Biochemist: The target is an HTH cro/C1-type domain-containing protein: MTMSQTLTAGDPERARVMTMAVMRAAEKLGLSGKDLATILGVSEPTVSRMRKNEFRLEEGSKAFELGALFVRLFRSLDAITGGDSKVAHAWLRNENRALGGRPLDQIKTITGLTHGLAYLDSRRAPL

The starting nanobody, numbered sequentially, is: DVQLVESGGGLVQPGGSLRLSCAASESTFSRYSMAWYRQGPGEQRELVAVIFRSGSIDYADSVKGRFTISRDNAKNMVYLLMSNLRPEDTAVYYCNRLLETPWGQGTQVTVSS

The predicted pose of the binder on its target:
């Protein structure tokens, strides 16, 4: 019996998909386990378990909602950089005056994460 | 059009308290993460508190331990209880869905000694 054959509504699949999306985004951006743990408000051992498919971000948790914001940020950045991970990597690690510091450091707080996301969204605004 | 109406601001002494209210006109209020922002004179608008649709809460470091955000989904209301107010909390306070526009008129909070 596979997951798709026994799938009930919603919650287990959403947790799996969110966790996969978060881990893929973190990999593309070159984040350490420590960086990701801080962004999500979880421990480094929890991130290690996520990487091993031994933990999922559960819908209804704070970590799931921070994960969703983080994935949204990655997708905005990826769109702006045309999928060039070297440019995205550099953007996170270089001083950004509009954000008041390195984006990587800023997104470790809710205020910085939301500010960074708004910044990236405004740079994608239609002409 | 006003879709968000903030109220409860006023003049208060340092160390005082205020409770801000936000009435939202949208009937699907419970589906959104809601936030309070503030904008001081000559400053950019900054997030101070968020209550996620999950019920989880987060605060800016500058207000943690002094402010409490809450919501009443049945009444489409969000609240911000501000305690131990300081002059640097002086700002226009806005509520909104997290990362969304447009903004309401806001409510002025002035903390003066």
């Amino acid at each position: 019996m596979t997951m798709s054959q026994t799938l009930t509504a919603g919650d287990p699949e959403r947790a799996r998909v969110m966790t996969m999306a978060v881990m893929r985004a973190a990999e593309k951006l070159g984040l350490s386990g420590k960086d990701l743990a801080t962004i999500l408000g979880v421990s480094e051992p929890t991130v290690s378990r996520m990487r091993k498919n031994e933990f999922r971000l559960e819908e209804g948790s704070k970590a799931f909602e921070l994960g969703a914001l983080f994935v949204r940020l990655f997708r905005s950045l990826d769109a702006i950089t045309g999928g060039d991970s070297k440019v995205a990597h550099a953007w996170l690690r270089n001083e950004n005056r509009a954000l008041g510091g390195r984006p990587l450091d800023q997104i470790k707080t809710i205020t910085g994460l939301t500010h960074g996301l708004a910044y990236l969204d405004s740079r994608r605004a239609p002409l | 059009d006003v879709q968000l109406v903030e109220s409860g601001g006023g003049l208060v002494q340092p160390g005082g308290s205020l409770r801000l209210s936000c009435a939202a006109s949208e009937s699907t209020f419970s589906r959104y993460s809601m936030a309070w922002y503030r904008q001081g004179p000559g400053e950019q608008r900054e997030l101070v508190a968020v209550i996620f649709r999950s019920g989880s809460i987060d605060y800016a470091d500058s207000v943690k331990g002094r402010f409490t955000i809450s919501r009443d989904n049945a009444k489409n209301m969000v609240y911000l209880l501000m305690s131990n107010l300081r002059p640097e909390d002086t700002a226009v306070y806005y509520c909104n869905r997290l990362l969304e526009t447009p903004w309401g008129q806001g409510t002025q909070v002035t903390v003066s000694s």

Structural biologist: Every structure and outcome here is computed by comparing predicted complexes, rather than measured.

Biochemist: In which direction does Ser56→Arg push binding?

Structural biologist: Sharply downward, in the prediction. Ser56, in the binder's CDR2, rests against target Lys62. With arginine, no reliable pose emerges, perhaps because two positive charges meet.

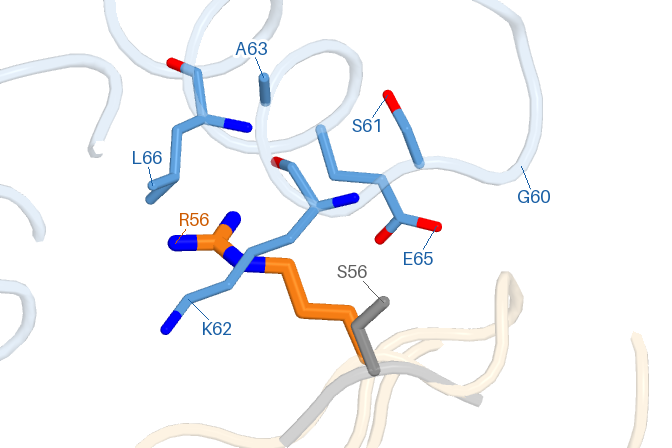
Ser56→Arg overlaid on the earlier pose near target Lys62, with the old side chain gray, the new orange and target residues blue. Each close-up shows one of several predicted models, with close polar atoms joined by dashes; the description keeps to bonds found in a majority of the models.

Biochemist: Would you expect Phe52→Arg + Ser54→Tyr to help the binder engage?

Structural biologist: No, it should hinder engagement badly. In CDR2, Phe52 lies against target Glu65, while Ser54 hydrogen-bonds to that glutamate and touches target Gly60. This candidate has no convincing placement, and either mutation could be responsible.

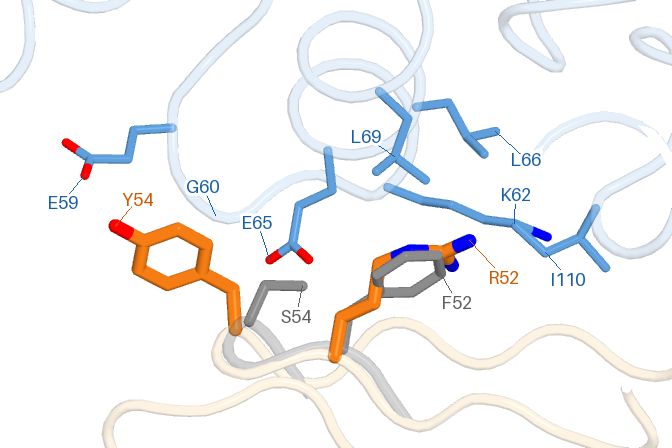
Phe52→Arg + Ser54→Tyr overlaid on the earlier pose, with target Gly60 and Glu65.

Biochemist: What happens to affinity with Ser33→Tyr?

Structural biologist: Predicted affinity falls steeply. Ser33, in CDR1, hydrogen-bonds to target Glu65. Tyrosine leaves the pose uncertain; its ring is probably too bulky here.

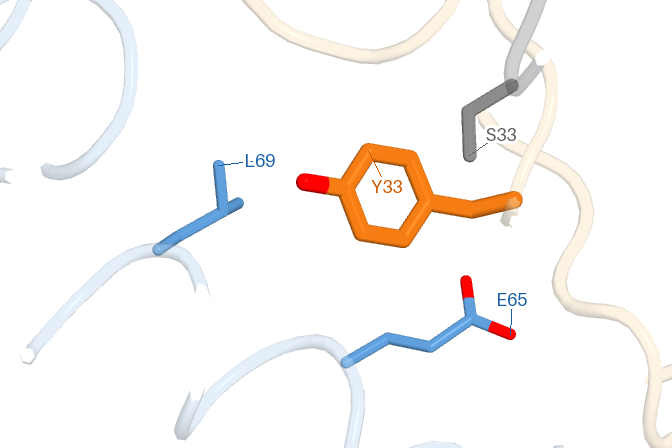
Ser33→Tyr beside target Glu65 and Leu69.

Biochemist: Which way does Tyr59→Glu move binding?

Structural biologist: Upward, as modelled, so this becomes the incumbent. Either side chain at this CDR2 position only grazes target Ile110, and the binder's framework Leu47 loses contact with target Thr111. The contacts don't explain the gain.

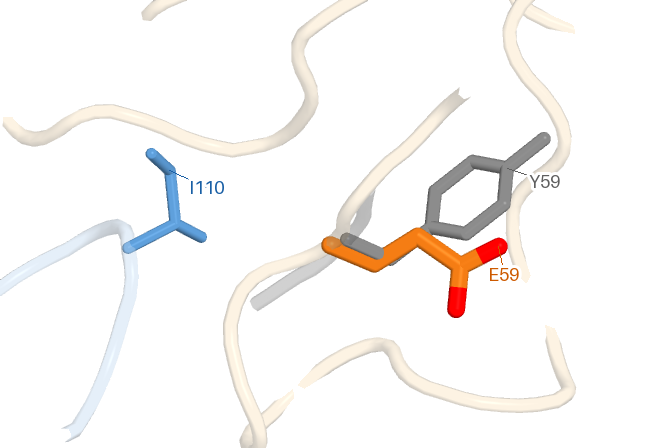
Tyr59→Glu beside target Ile110.

Biochemist: Should Ser54→Asn + Ser56→Gln help engagement?

Structural biologist: No, predicted engagement is about the same, so the incumbent stays. Both keep their target neighbours and add hydrogen bonds: Asn54 backbone to backbone with Gly60, and Gln56 to the backbone of Lys62. But the binder loses hydrophobic contacts with target Leu69 and Leu117, which may cancel the benefit.

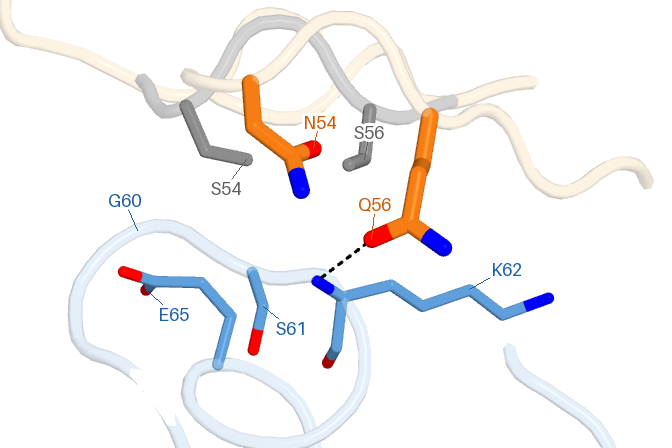
Ser54→Asn + Ser56→Gln with target Gly60, Ser61 and Lys62.

Biochemist: How does affinity respond to Phe52→Tyr + Leu99→Met?

Structural biologist: Computed affinity rises, and both mutations join Glu59 in the new incumbent. The ring at 52 keeps target Glu65 and trades Leu69 for Lys62 and Leu66. In CDR3, Leu99 touched target Thr114 and Leu117; methionine also reaches Leu69 and Ala118, and its backbone hydrogen-bonds to Arg72. Binder Arg53 gains a salt bridge to the target's Glu59. This candidate alone cannot apportion the credit.

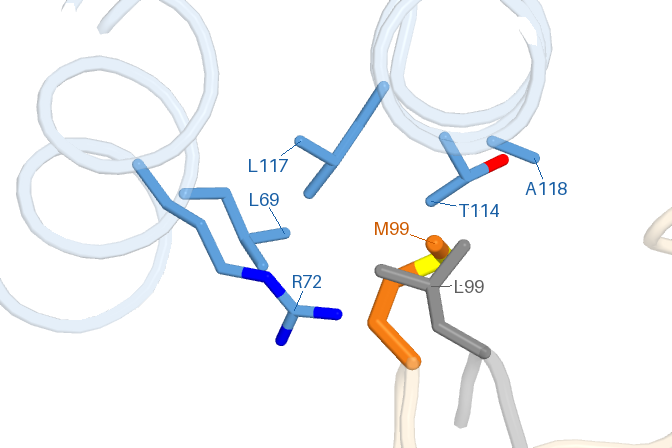
Leu99→Met among target Leu69, Arg72, Thr114, Leu117 and Ala118.

Biochemist: Where does Val50→Tyr take binding?

Structural biologist: Far downward, by prediction. Val50, in CDR2, sits against target Ile110. Tyrosine hydrogen-bonds to target Glu65 instead, while binder Met99 loses target Leu69 and Arg72. The larger ring seems to disturb the neighbouring fit.

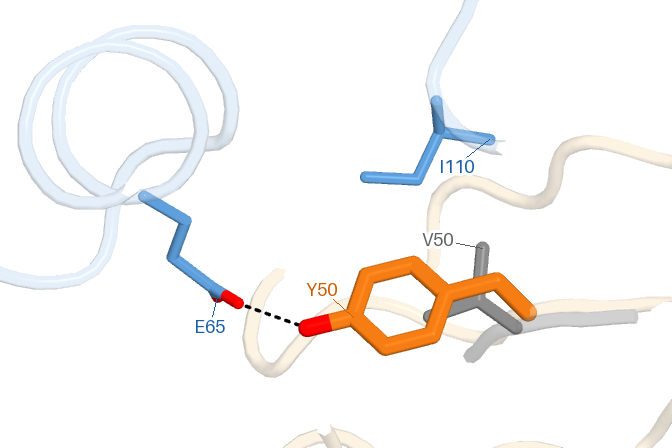
Val50→Tyr with target Glu65 and Ile110.

Biochemist: Would you expect Tyr52→Asp to help?

Structural biologist: No, it should hinder engagement severely, and no dependable pose is found. Aspartate removes the ring covering target Lys62, Glu65 and Leu66, and probably brings a negative charge too near Glu65.

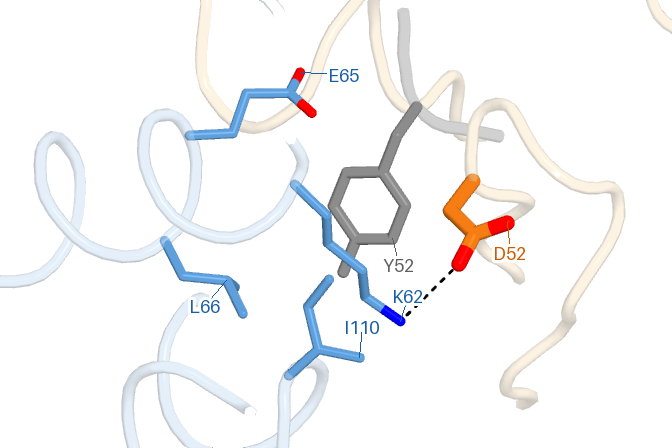
Tyr52→Asp with target Lys62, Glu65 and Leu66.

Biochemist: What does Met99→Leu do to affinity?

Structural biologist: Predicted affinity drops sharply. Leucine retains only target Thr114, and binder Leu98 loses target Leu69. This reversion shows that Met99 matters alongside Tyr52. Its flexible, unbranched chain plausibly reaches surface that branched leucine cannot.

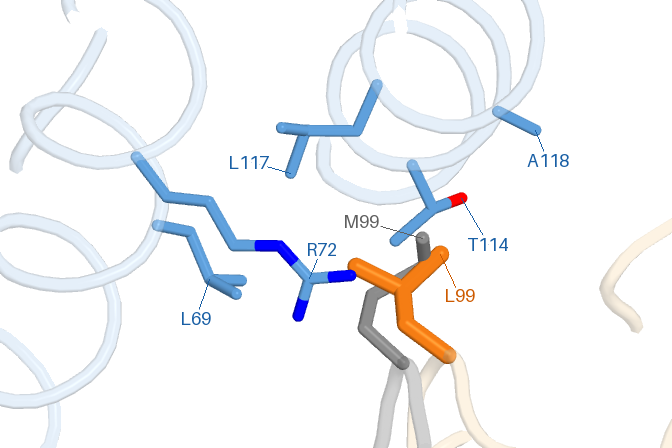
Met99→Leu among target Leu69, Thr114, Leu117 and Ala118.

Biochemist: In which direction does Leu98→Phe push binding?

Structural biologist: Downward, in the model. This CDR3 residue keeps target Leu69 and adds Ile110 and Thr114. However, binder Val50 loses target Ile110, Tyr52 loses Leu66, and Met99 loses its bond to Arg72. The ring apparently makes its contacts at its neighbours' expense.

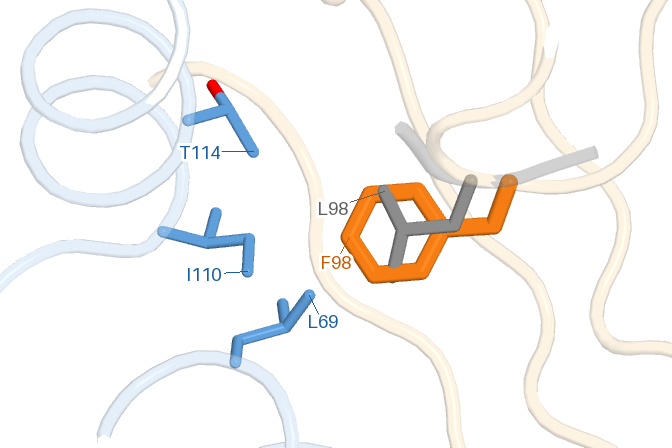
Leu98→Phe with target Leu69, Ile110 and Thr114.

Biochemist: Should Ser54→Tyr + Glu100→Asp aid engagement?

Structural biologist: No, it is expected to hinder it. Tyr54 leans on target Gly60, which serine only brushed, while shortening CDR3's Glu100 removes a faint contact with target Arg72. Binder Arg53 loses its salt bridge and Tyr52 loses target Leu66. Those losses may explain the decline, though neither mutation is isolated.

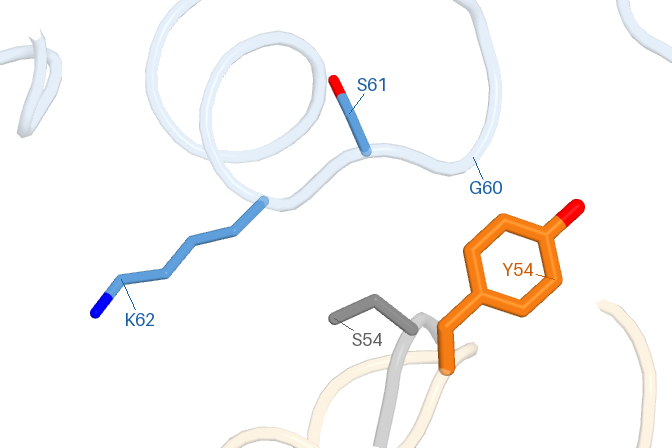
Ser54→Tyr near target Gly60, Ser61 and Lys62.

Biochemist: What happens to affinity with Tyr52→Glu + Asp58→Glu?

Structural biologist: Modelled affinity plunges, with no trustworthy pose. Asp58, in CDR2, forms a salt bridge with target Lys62 and touches Ile110. Lengthening it might spoil that geometry, but replacing Tyr52's ring with an acid could suffice, as aspartate there suggests.

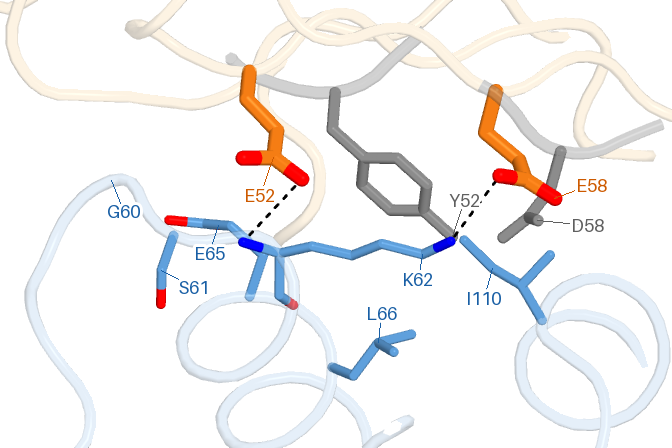
Tyr52→Glu + Asp58→Glu with target Lys62, Glu65 and Ile110.

Biochemist: Which way does Tyr52→His + Ser54→Thr move binding?

Structural biologist: Steeply downward in the prediction, again without a settled pose. Histidine is smaller and more polar than tyrosine, so it may cover target Leu66 poorly. Threonine adds a branch near target Gly60, and could also contribute.

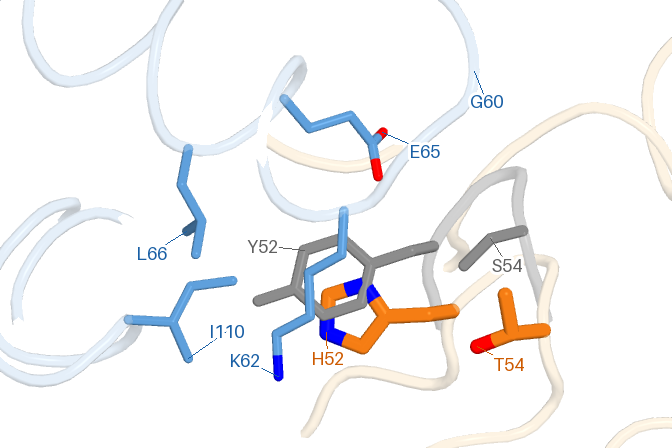
Tyr52→His + Ser54→Thr with target Gly60, Glu65 and Leu66.

Biochemist: Would you expect Arg53→Thr + Asp58→Gln to help?

Structural biologist: No, it should greatly hinder engagement. These CDR2 mutations remove the salt bridges to the target's Glu59 and Lys62. Thr53 hydrogen-bonds to target Glu65 instead, and Gln58 still touches Lys62 and Ile110, but neutral contacts seem poor substitutes for paired charges. Binder Val50 and Tyr52 also lose some packing.

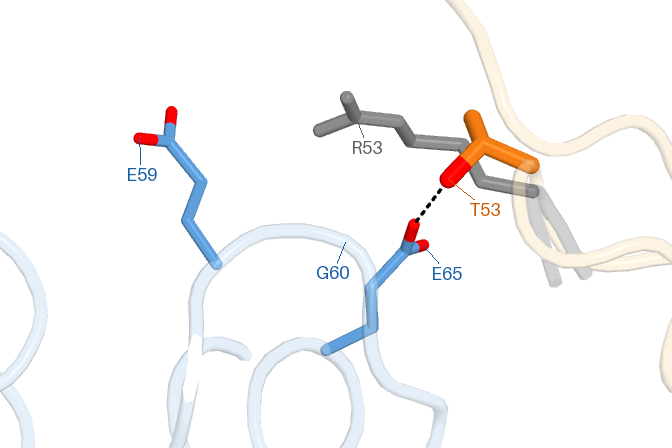
Arg53→Thr with target Glu59, Gly60 and Glu65.

Biochemist: How does affinity respond to Ser56→Asn?

Structural biologist: Predicted affinity holds steady, and the incumbent stays. Asparagine settles against target Lys62, which serine only skims. This position seems to tolerate neutral polar side chains without rewarding them.

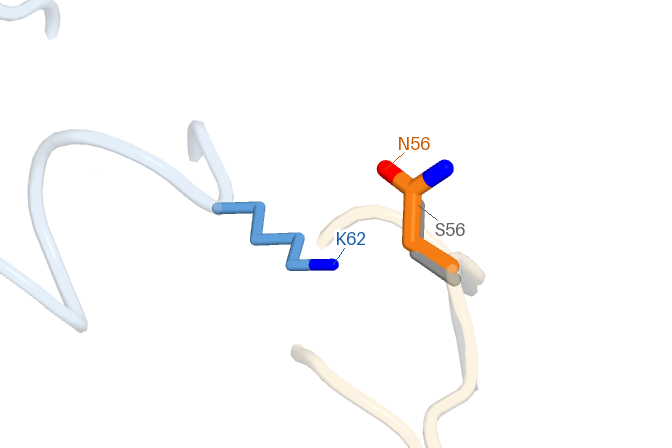
Ser56→Asn beside target Lys62.

Biochemist: Where does Leu98→Pro take binding?

Structural biologist: A long way down, as computed. Proline gives up target Leu69 and merely grazes Glu65, and binder Arg53 loses its salt bridge. Besides being shorter, proline restricts the backbone and may reshape CDR3.

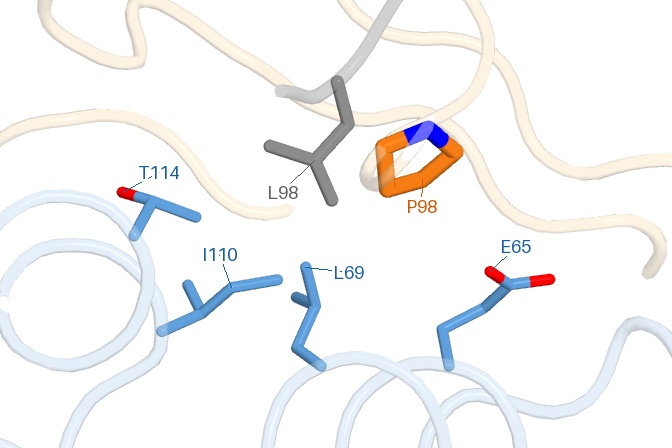
Leu98→Pro with target Glu65 and Leu69.

Biochemist: Should Ser33→Thr + Tyr52→His help engagement?

Structural biologist: No, predicted engagement is much weaker. Thr33 preserves the hydrogen bond to target Glu65. His52 bonds to it too and still touches target Lys62, but loses Leu66. Binder Arg53's salt bridge and Leu98's contact with target Leu69 also disappear. Histidine is the likelier cause, although it never appears alone.

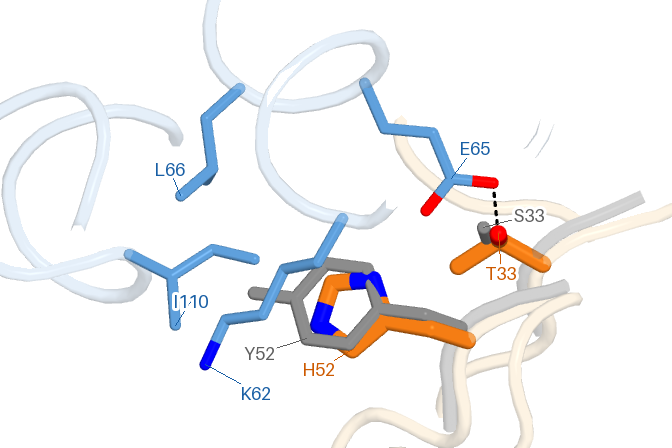
Ser33→Thr + Tyr52→His with target Lys62, Glu65 and Leu66.

Biochemist: Which design comes out best overall?

Structural biologist: The incumbent carrying Phe52→Tyr + Tyr59→Glu + Leu99→Met. It is predicted to bind far better than the start, though its modelled interface is only moderately certain. Its sequence is: DVQLVESGGGLVQPGGSLRLSCAASESTFSRYSMAWYRQGPGEQRELVAVIYRSGSIDEADSVKGRFTISRDNAKNMVYLLMSNLRPEDTAVYYCNRLMETPWGQGTQVTVSS

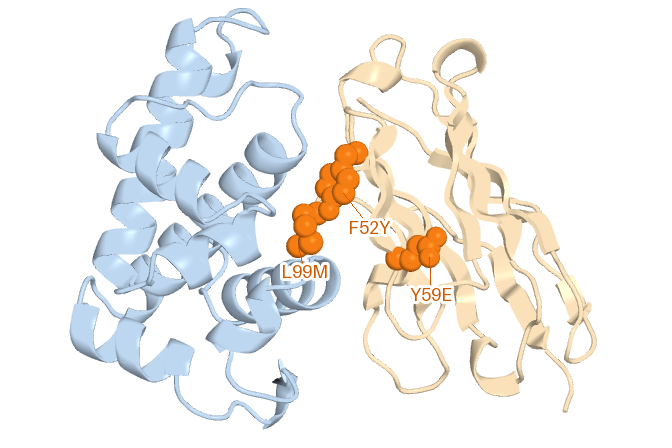
The final complex, with the target pale blue, the binder pale orange and side chains that differ from the start as orange spheres.

Biochemist: So what does this target want from a binder?

Structural biologist: The predictions favor closely fitted hydrophobic side chains on its helices. Binder Met99 spans target Leu69, Thr114, Leu117 and Ala118, with its backbone bonded to Arg72. Binder Leu98 meets target Leu69, and binder Leu47 and Val50 cover target Ile110. Position 52 suits a large aromatic ring, with tyrosine lying across target Lys62, Glu65 and Leu66.

Around that core, they favor a small hydroxyl side chain at 33 for target Glu65, arginine at 53 for the target's Glu59, and aspartate at 58 for target Lys62. Glutamate is preferred to tyrosine at the binder's own position 59, for reasons the contacts leave open.

They disfavor bulky rings at 33, 50 and 98, proline at 98, leucine at 99, an acid at 52 and arginine at 56. Extra hydrogen bonds or contacts bring no predicted benefit here when existing packing is lost in exchange.